The target is an ABM domain-containing protein.

Target sequence: MILARFKMKSGCKEEFLRLLQPVLEGVAKDPACACVVVHDNPEDAQEIILYEIWKGTVEEFLRVELAKPYRVEYMARMPELIVEKTVEWLAPLSEWASDLTSSEDITISGRGAGPPAEGERRGQ

Starting binder: SIRLELSPDEFLYPELYVSRYLRRDLGISSEPYRMTIRYDPEEGVAYITVRAADGRIVDFEVRPLEN

Structure prediction before any mutation:
């Protein structure tokens, strides 16, 4: 499990989120990714927080996932956009969730960047 | 602090190479751990601090190799 905090440089938050979008779309299709939630911090408007649940080891994540082609621009631009990044790799003791894929089962992590916009595509 | 020089492609994700150094050279393989990365784009350096689960703190200065 990953908890990542990004402190934005002034005026860079929108561009950071723009570059993050293709990453989110890519990881949403990645079977190694169970969950990603993108958060504002109500106490610090310059901070974005990512809560992430990944299958596999930290070494596999660092070697395989960070090298994915949809991350390249995001990773390359990050030093220009943020002051600081903090990443914690946490060992979960257990995982619990309701069924959030039905009309009454809504997961915050899936709504903004989760399942591909299937409703949009199916509406075509 | 420990100095690492990475190729430009490797510098895109210095976390991997810092993690390898911790494991292979310092014997720090415990999880969980925390990594803080501070960028200085003017100098082209990433300053990385690792807090391992065993309480060790290791600082890195990471630079892209080439021109």

All structures and binding effects here are computed, and would need experiments to confirm them.

The first variant changes Y to F at position 39 of the binder, and predicted affinity holds steady. Either ring, on the binder's second strand, rests against the target's P79 and I82 while the backbone hydrogen-bonds to V83. F39 also reaches target M78. The hydroxyl seems dispensable, but the starting design remains the current lead.

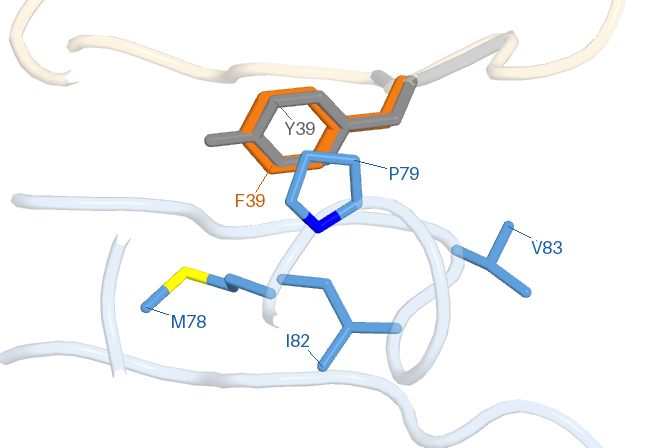
Y to F at position 39, with the old side chain gray, the new one orange, and target M78, P79, I82 and V83 blue. Here and below, any dashes link polar atoms that lie close in one sampled model; the text goes by what most predictions agree on, which may be fewer bonds.

Swapping L to I at position 12 also leaves predicted affinity about the same. This residue in the first helix touches target A76, and isoleucine adds M75 to no evident benefit.

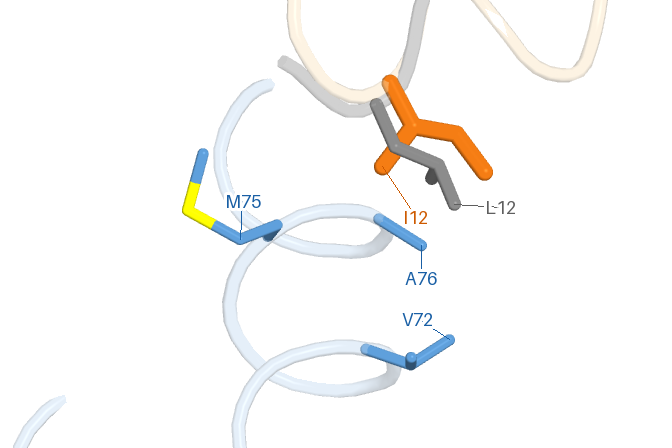
L to I at position 12, beside target V72, M75 and A76.

Next come Y to F at position 13, R to I at position 23 and M to K at position 35. Predicted affinity decreases sharply. In the current lead, Y13 lies against target L66 and A67, R23 grazes E59, and the backbone of M35 pairs with V87. The variant cannot be placed reliably on the target, so there are no new contacts to explain the loss.

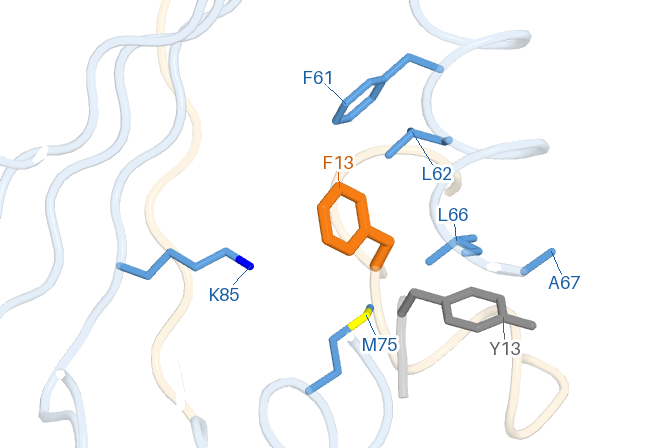
Y to F at position 13, with target residues including L62, L66 and A67.

With L to V at position 12, predicted affinity is essentially unchanged. Like isoleucine, valine keeps target A76 and picks up M75, suggesting that this spot accepts several branched hydrophobic shapes.

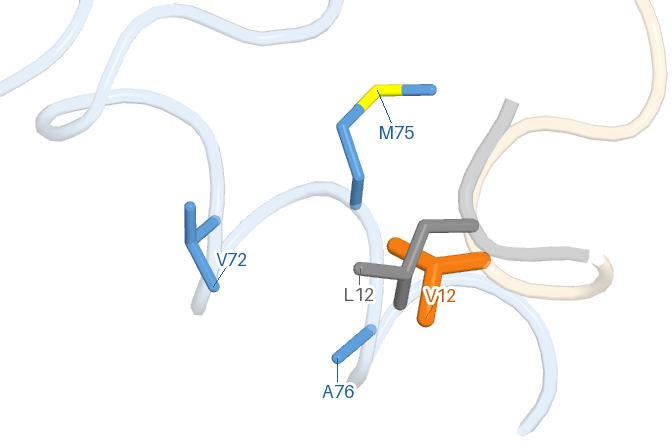
L to V at position 12, near target V72, M75 and A76.

Changing M to N at position 35 decreases predicted affinity. The backbone hydrogen bond to target V87 survives, but binder Y39 loses its bond to V83, and binder E15 leaves L66. Asparagine is more polar and less suited to strands than methionine, so it may unsettle the pairing between the two proteins' strands.

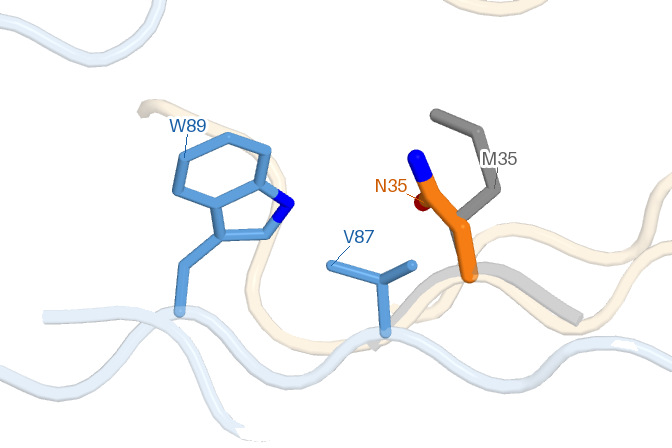
M to N at position 35, alongside target V87 and W89.

A variant combining E to Q at position 31, R to E at position 34 and R to Q at position 38 brings a large decrease in predicted affinity. Binder R34 forms a salt bridge with target E88, whereas E34 puts two negative charges together. That repulsion is a plausible cause, though not an isolated one, since Q31 also lets go of target V58. Q38 gains a hydrogen bond to target E84.

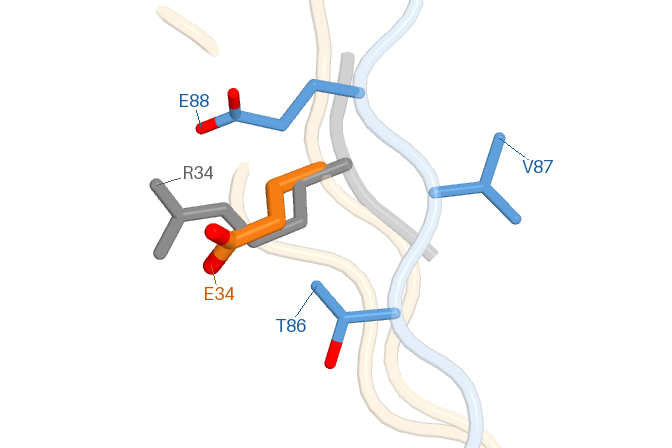
R to E at position 34, opposite target T86, V87 and E88.

When E to D at position 15 joins S to M at position 19 and R to L at position 34, predicted affinity decreases. The shorter D15 keeps the salt bridge to target K85 but shifts from L66 to L62, which binder M19 also contacts. L34 still touches target E88 but cannot pair with its charge, again hinting that the arginine matters.

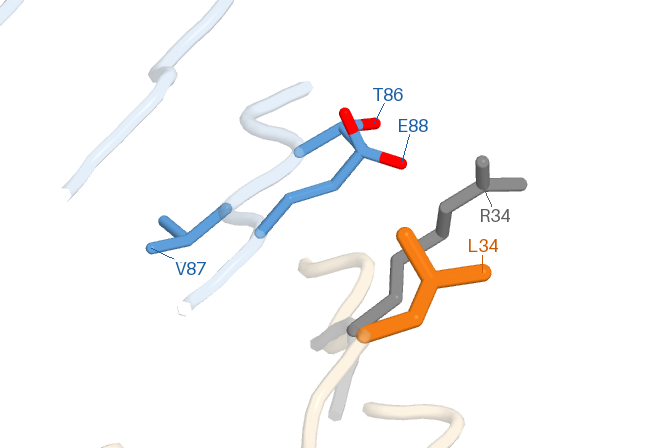
R to L at position 34, with target T86, V87 and E88.

The substitution L to Y at position 16 increases predicted affinity, and this variant becomes the current lead. From the second helix, tyrosine meets the same target residues as leucine, L62 and R63. Its broad ring may cover the leucine and the arginine's long stem more fully. Elsewhere, binder P32 gains contact with target W89.

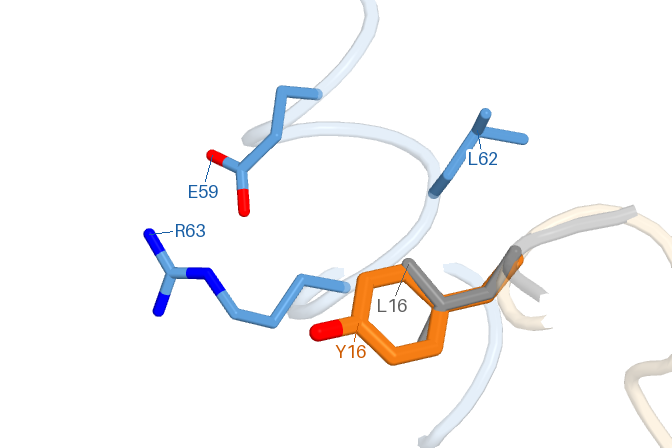
L to Y at position 16, beside target E59, L62 and R63.

On that background comes Y to R at position 33, and predicted affinity increases. Both residues make a backbone hydrogen bond to target W89, and binder T36 loses its hydrogen bond to T86, so the contacts do not explain the gain. The current lead now carries Y16 and R33.

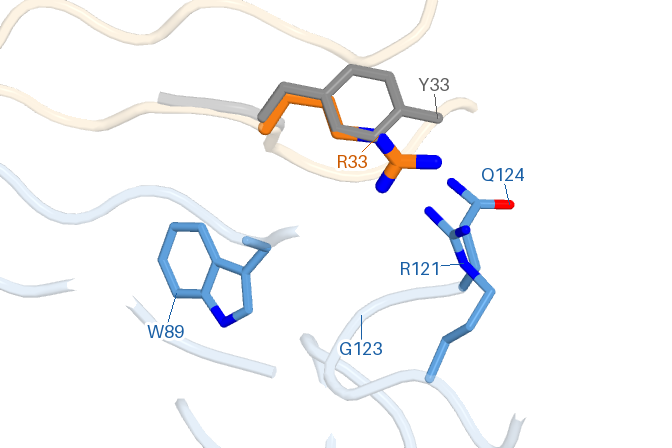
Y to R at position 33, with target W89, R121, G123 and Q124.

Combining S to G at position 19, R to M at position 38 and Y to F at position 39 decreases predicted affinity. Both strand positions keep their contacts, while G19 gives up a faint touch on target L62 and binder L12 loses M75. Glycine may loosen the second helix, or M38 may miss the attraction of a positive charge for target E84.

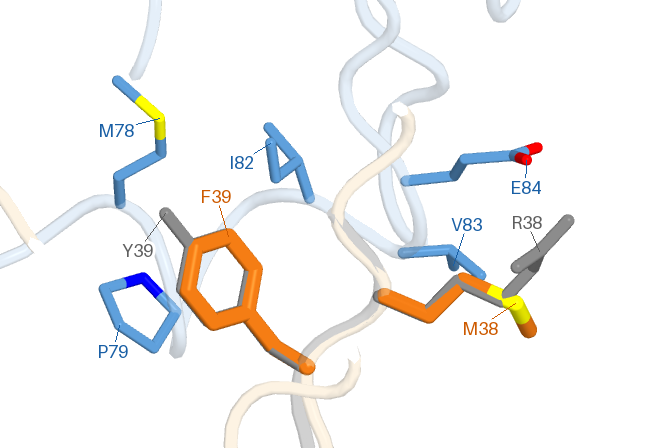
Y to F at position 39 and R to M at position 38, near target M78, P79, I82, V83 and E84.

The next variant has R to I at position 38, Y to V at position 39 and P to W at position 41. Predicted affinity decreases steeply. I38 still meets target E84 and W41 leans on P79, but V39 retains only P79, losing M78, I82 and the backbone bond to V83. Valine is probably too small to replace the ring, although the other substitutions may contribute.

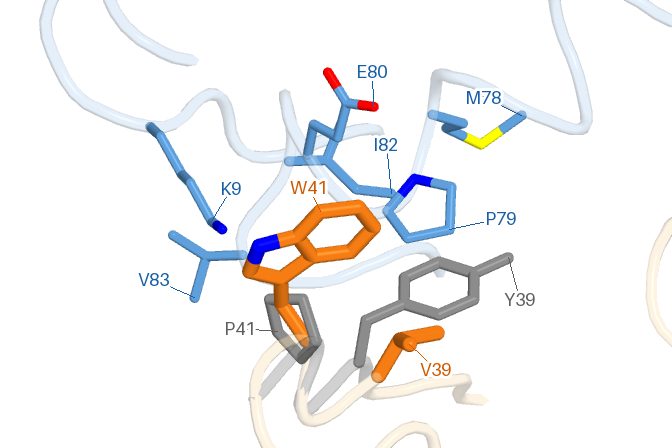
Y to V at position 39 and P to W at position 41, with target residues including K9, M78, P79 and I82.

Together, Y to W at position 13, E to K at position 31 and I to V at position 37 produce a decrease in predicted affinity. W13 stays on target L66 and A67, and V37 on K85. However, K31 only brushes target V58, and binder E15 loses L66. Looser packing could be responsible.

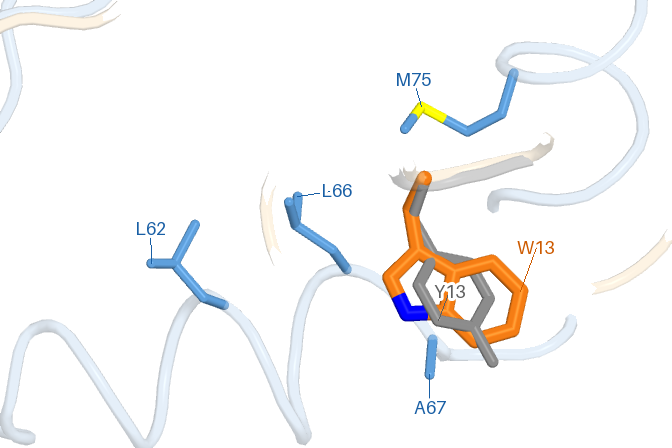
Y to W at position 13, beside target L62, L66, A67 and M75.

With Y to R at position 13, P to E at position 41 and L to V at position 65, predicted affinity increases. R13 preserves the loop's packing against target L66 and A67 and adds hydrogen bonds to the backbone of L62 and R63, a natural job for a long side chain tipped with donors. Where proline made only glancing contacts, E41 forms a salt bridge with target K9 and touches E80. Binder position 65 has no lasting contact either way. All three substitutions enter the current lead.

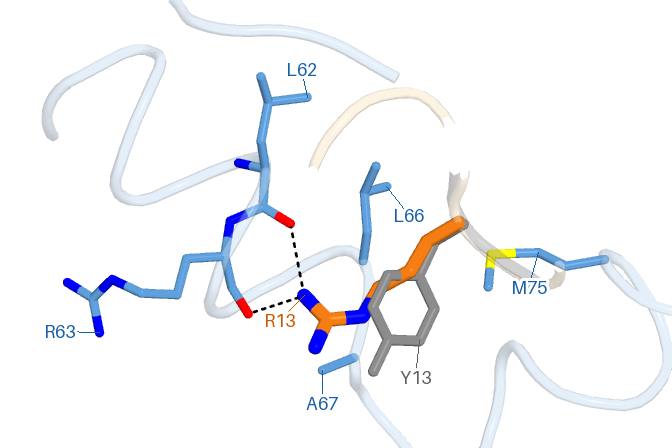
Y to R at position 13, with target L62, R63, L66, A67 and M75.

Changing T to V at position 36 makes little difference to predicted affinity. These similarly shaped residues both sit against target E84. The threonine's hydrogen bond to target T86 is already absent in the current lead, so its hydroxyl probably has little to offer.

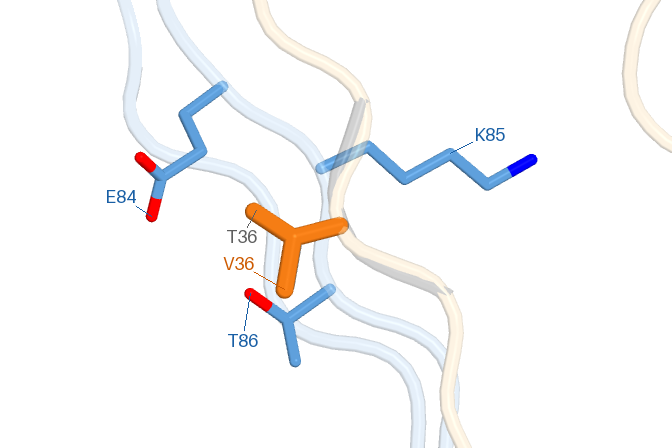
T to V at position 36, opposite target E84, K85 and T86.

For L to F at position 12, R to Y at position 13 and E to L at position 41, the result is a decrease in predicted affinity. F12 adds target M75 and L41 adds P79, but the hydrogen bonds from binder R13 and the salt bridge to target K9 disappear, as does binder Y39's backbone bond to V83. The extra hydrophobic contact apparently fails to compensate.

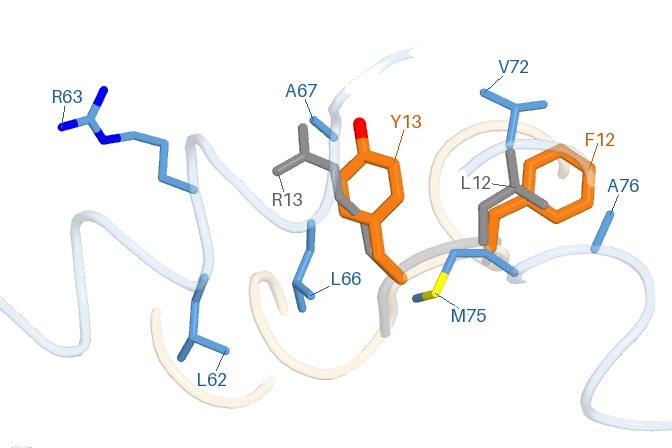
R to Y at position 13 and L to F at position 12, with target residues including L62, R63, L66, M75 and A76.

Another variant makes E to Y at position 15, E to H at position 31 and I to V at position 37, and predicted affinity decreases greatly. Y15 touches target K85 and V87 but gives up L66 and the salt bridge to K85. H31 adds target W89, and V37 keeps its contacts. The lost charge pair is a likely contributor, though binder R13 and Y39 also lose their bonds to target L62 and V83, respectively.

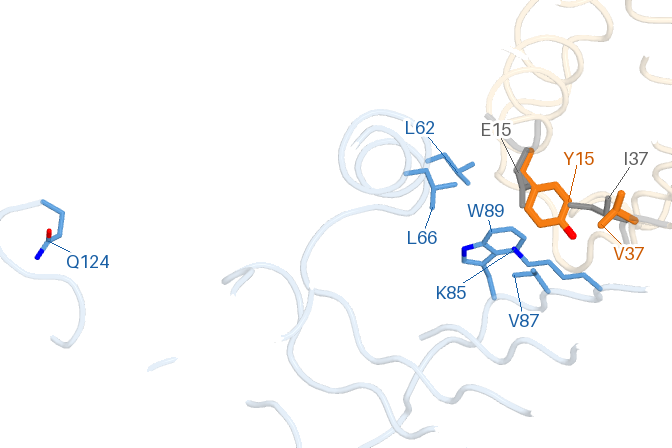
E to Y at position 15 and I to V at position 37, with target residues including L66, K85 and V87.

After E to A at position 41, predicted affinity stays about level. Alanine cannot form the salt bridge to target K9, so that pair appears optional. This points to binder R13 as the likelier source of the earlier gain, although that substitution is never tested alone. The current lead keeps E41.

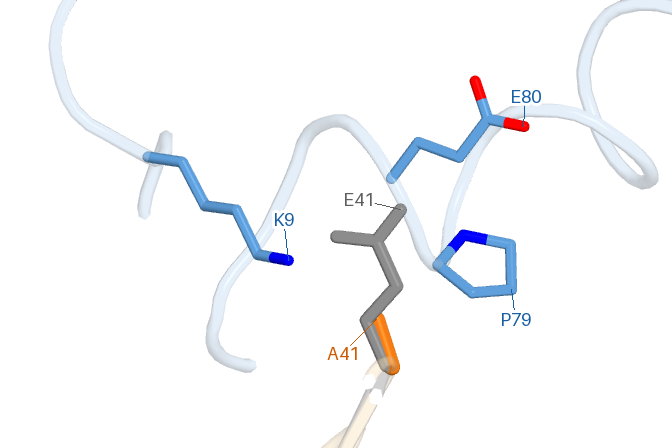
E to A at position 41, near target K9, P79 and E80.

Switching Y to Q at position 17 has no clear effect on predicted affinity. Neither residue in this second-helix position makes sustained contact with the target. Binder R13 gains target M75 and loses its bond to L62, apparently a tolerable exchange. The current lead keeps Y17.

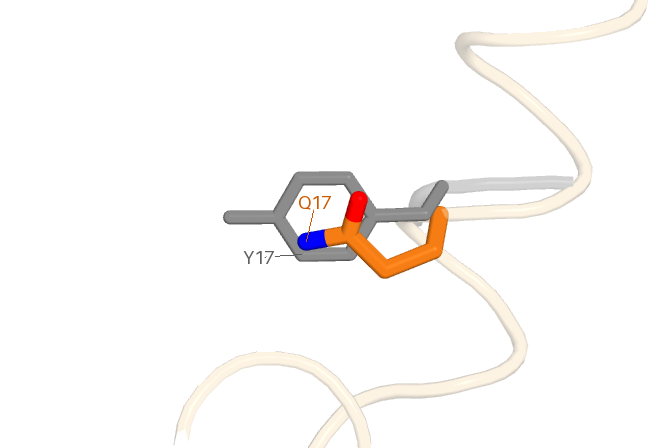
Y to Q at position 17, with no target residue close enough to draw.

The best design carries Y to R at position 13, L to Y at position 16, Y to R at position 33, P to E at position 41 and L to V at position 65. Its predicted affinity is far above that of the start, and its interface is modelled with confidence.

Final binder: SIRLELSPDEFLRPEYYVSRYLRRDLGISSEPRRMTIRYDEEEGVAYITVRAADGRIVDFEVRPVEN

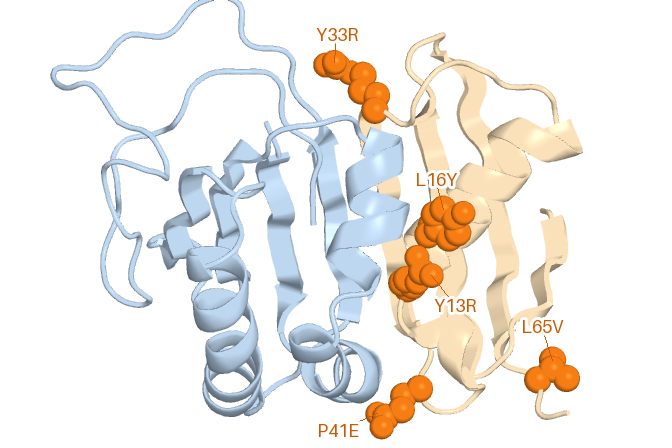
The final complex, with the target pale blue, the binder pale orange and the substituted side chains as orange spheres.

The predictions favor a binder that lays a strand alongside the target's, with binder positions 33, 35, 37 and 39 bonding to the backbone of target W89, V87, K85 and V83. Side chains matter even there: arginine beats tyrosine at 33, methionine beats asparagine at 35, and either tyrosine or phenylalanine serves at 39. Against the target helix spanning L62 to A67, they favor tyrosine at 16 and probably arginine at 13.

Binder E15 and R34 look worth keeping opposite target K85 and E88, although that evidence comes from combined substitutions. With the same caution, the predictions argue against an acid at 34, a small side chain at 39 or glycine at 19. There is more freedom at binder positions 12, 17, 36 and 41, where the single substitutions tried leave predicted affinity about the same.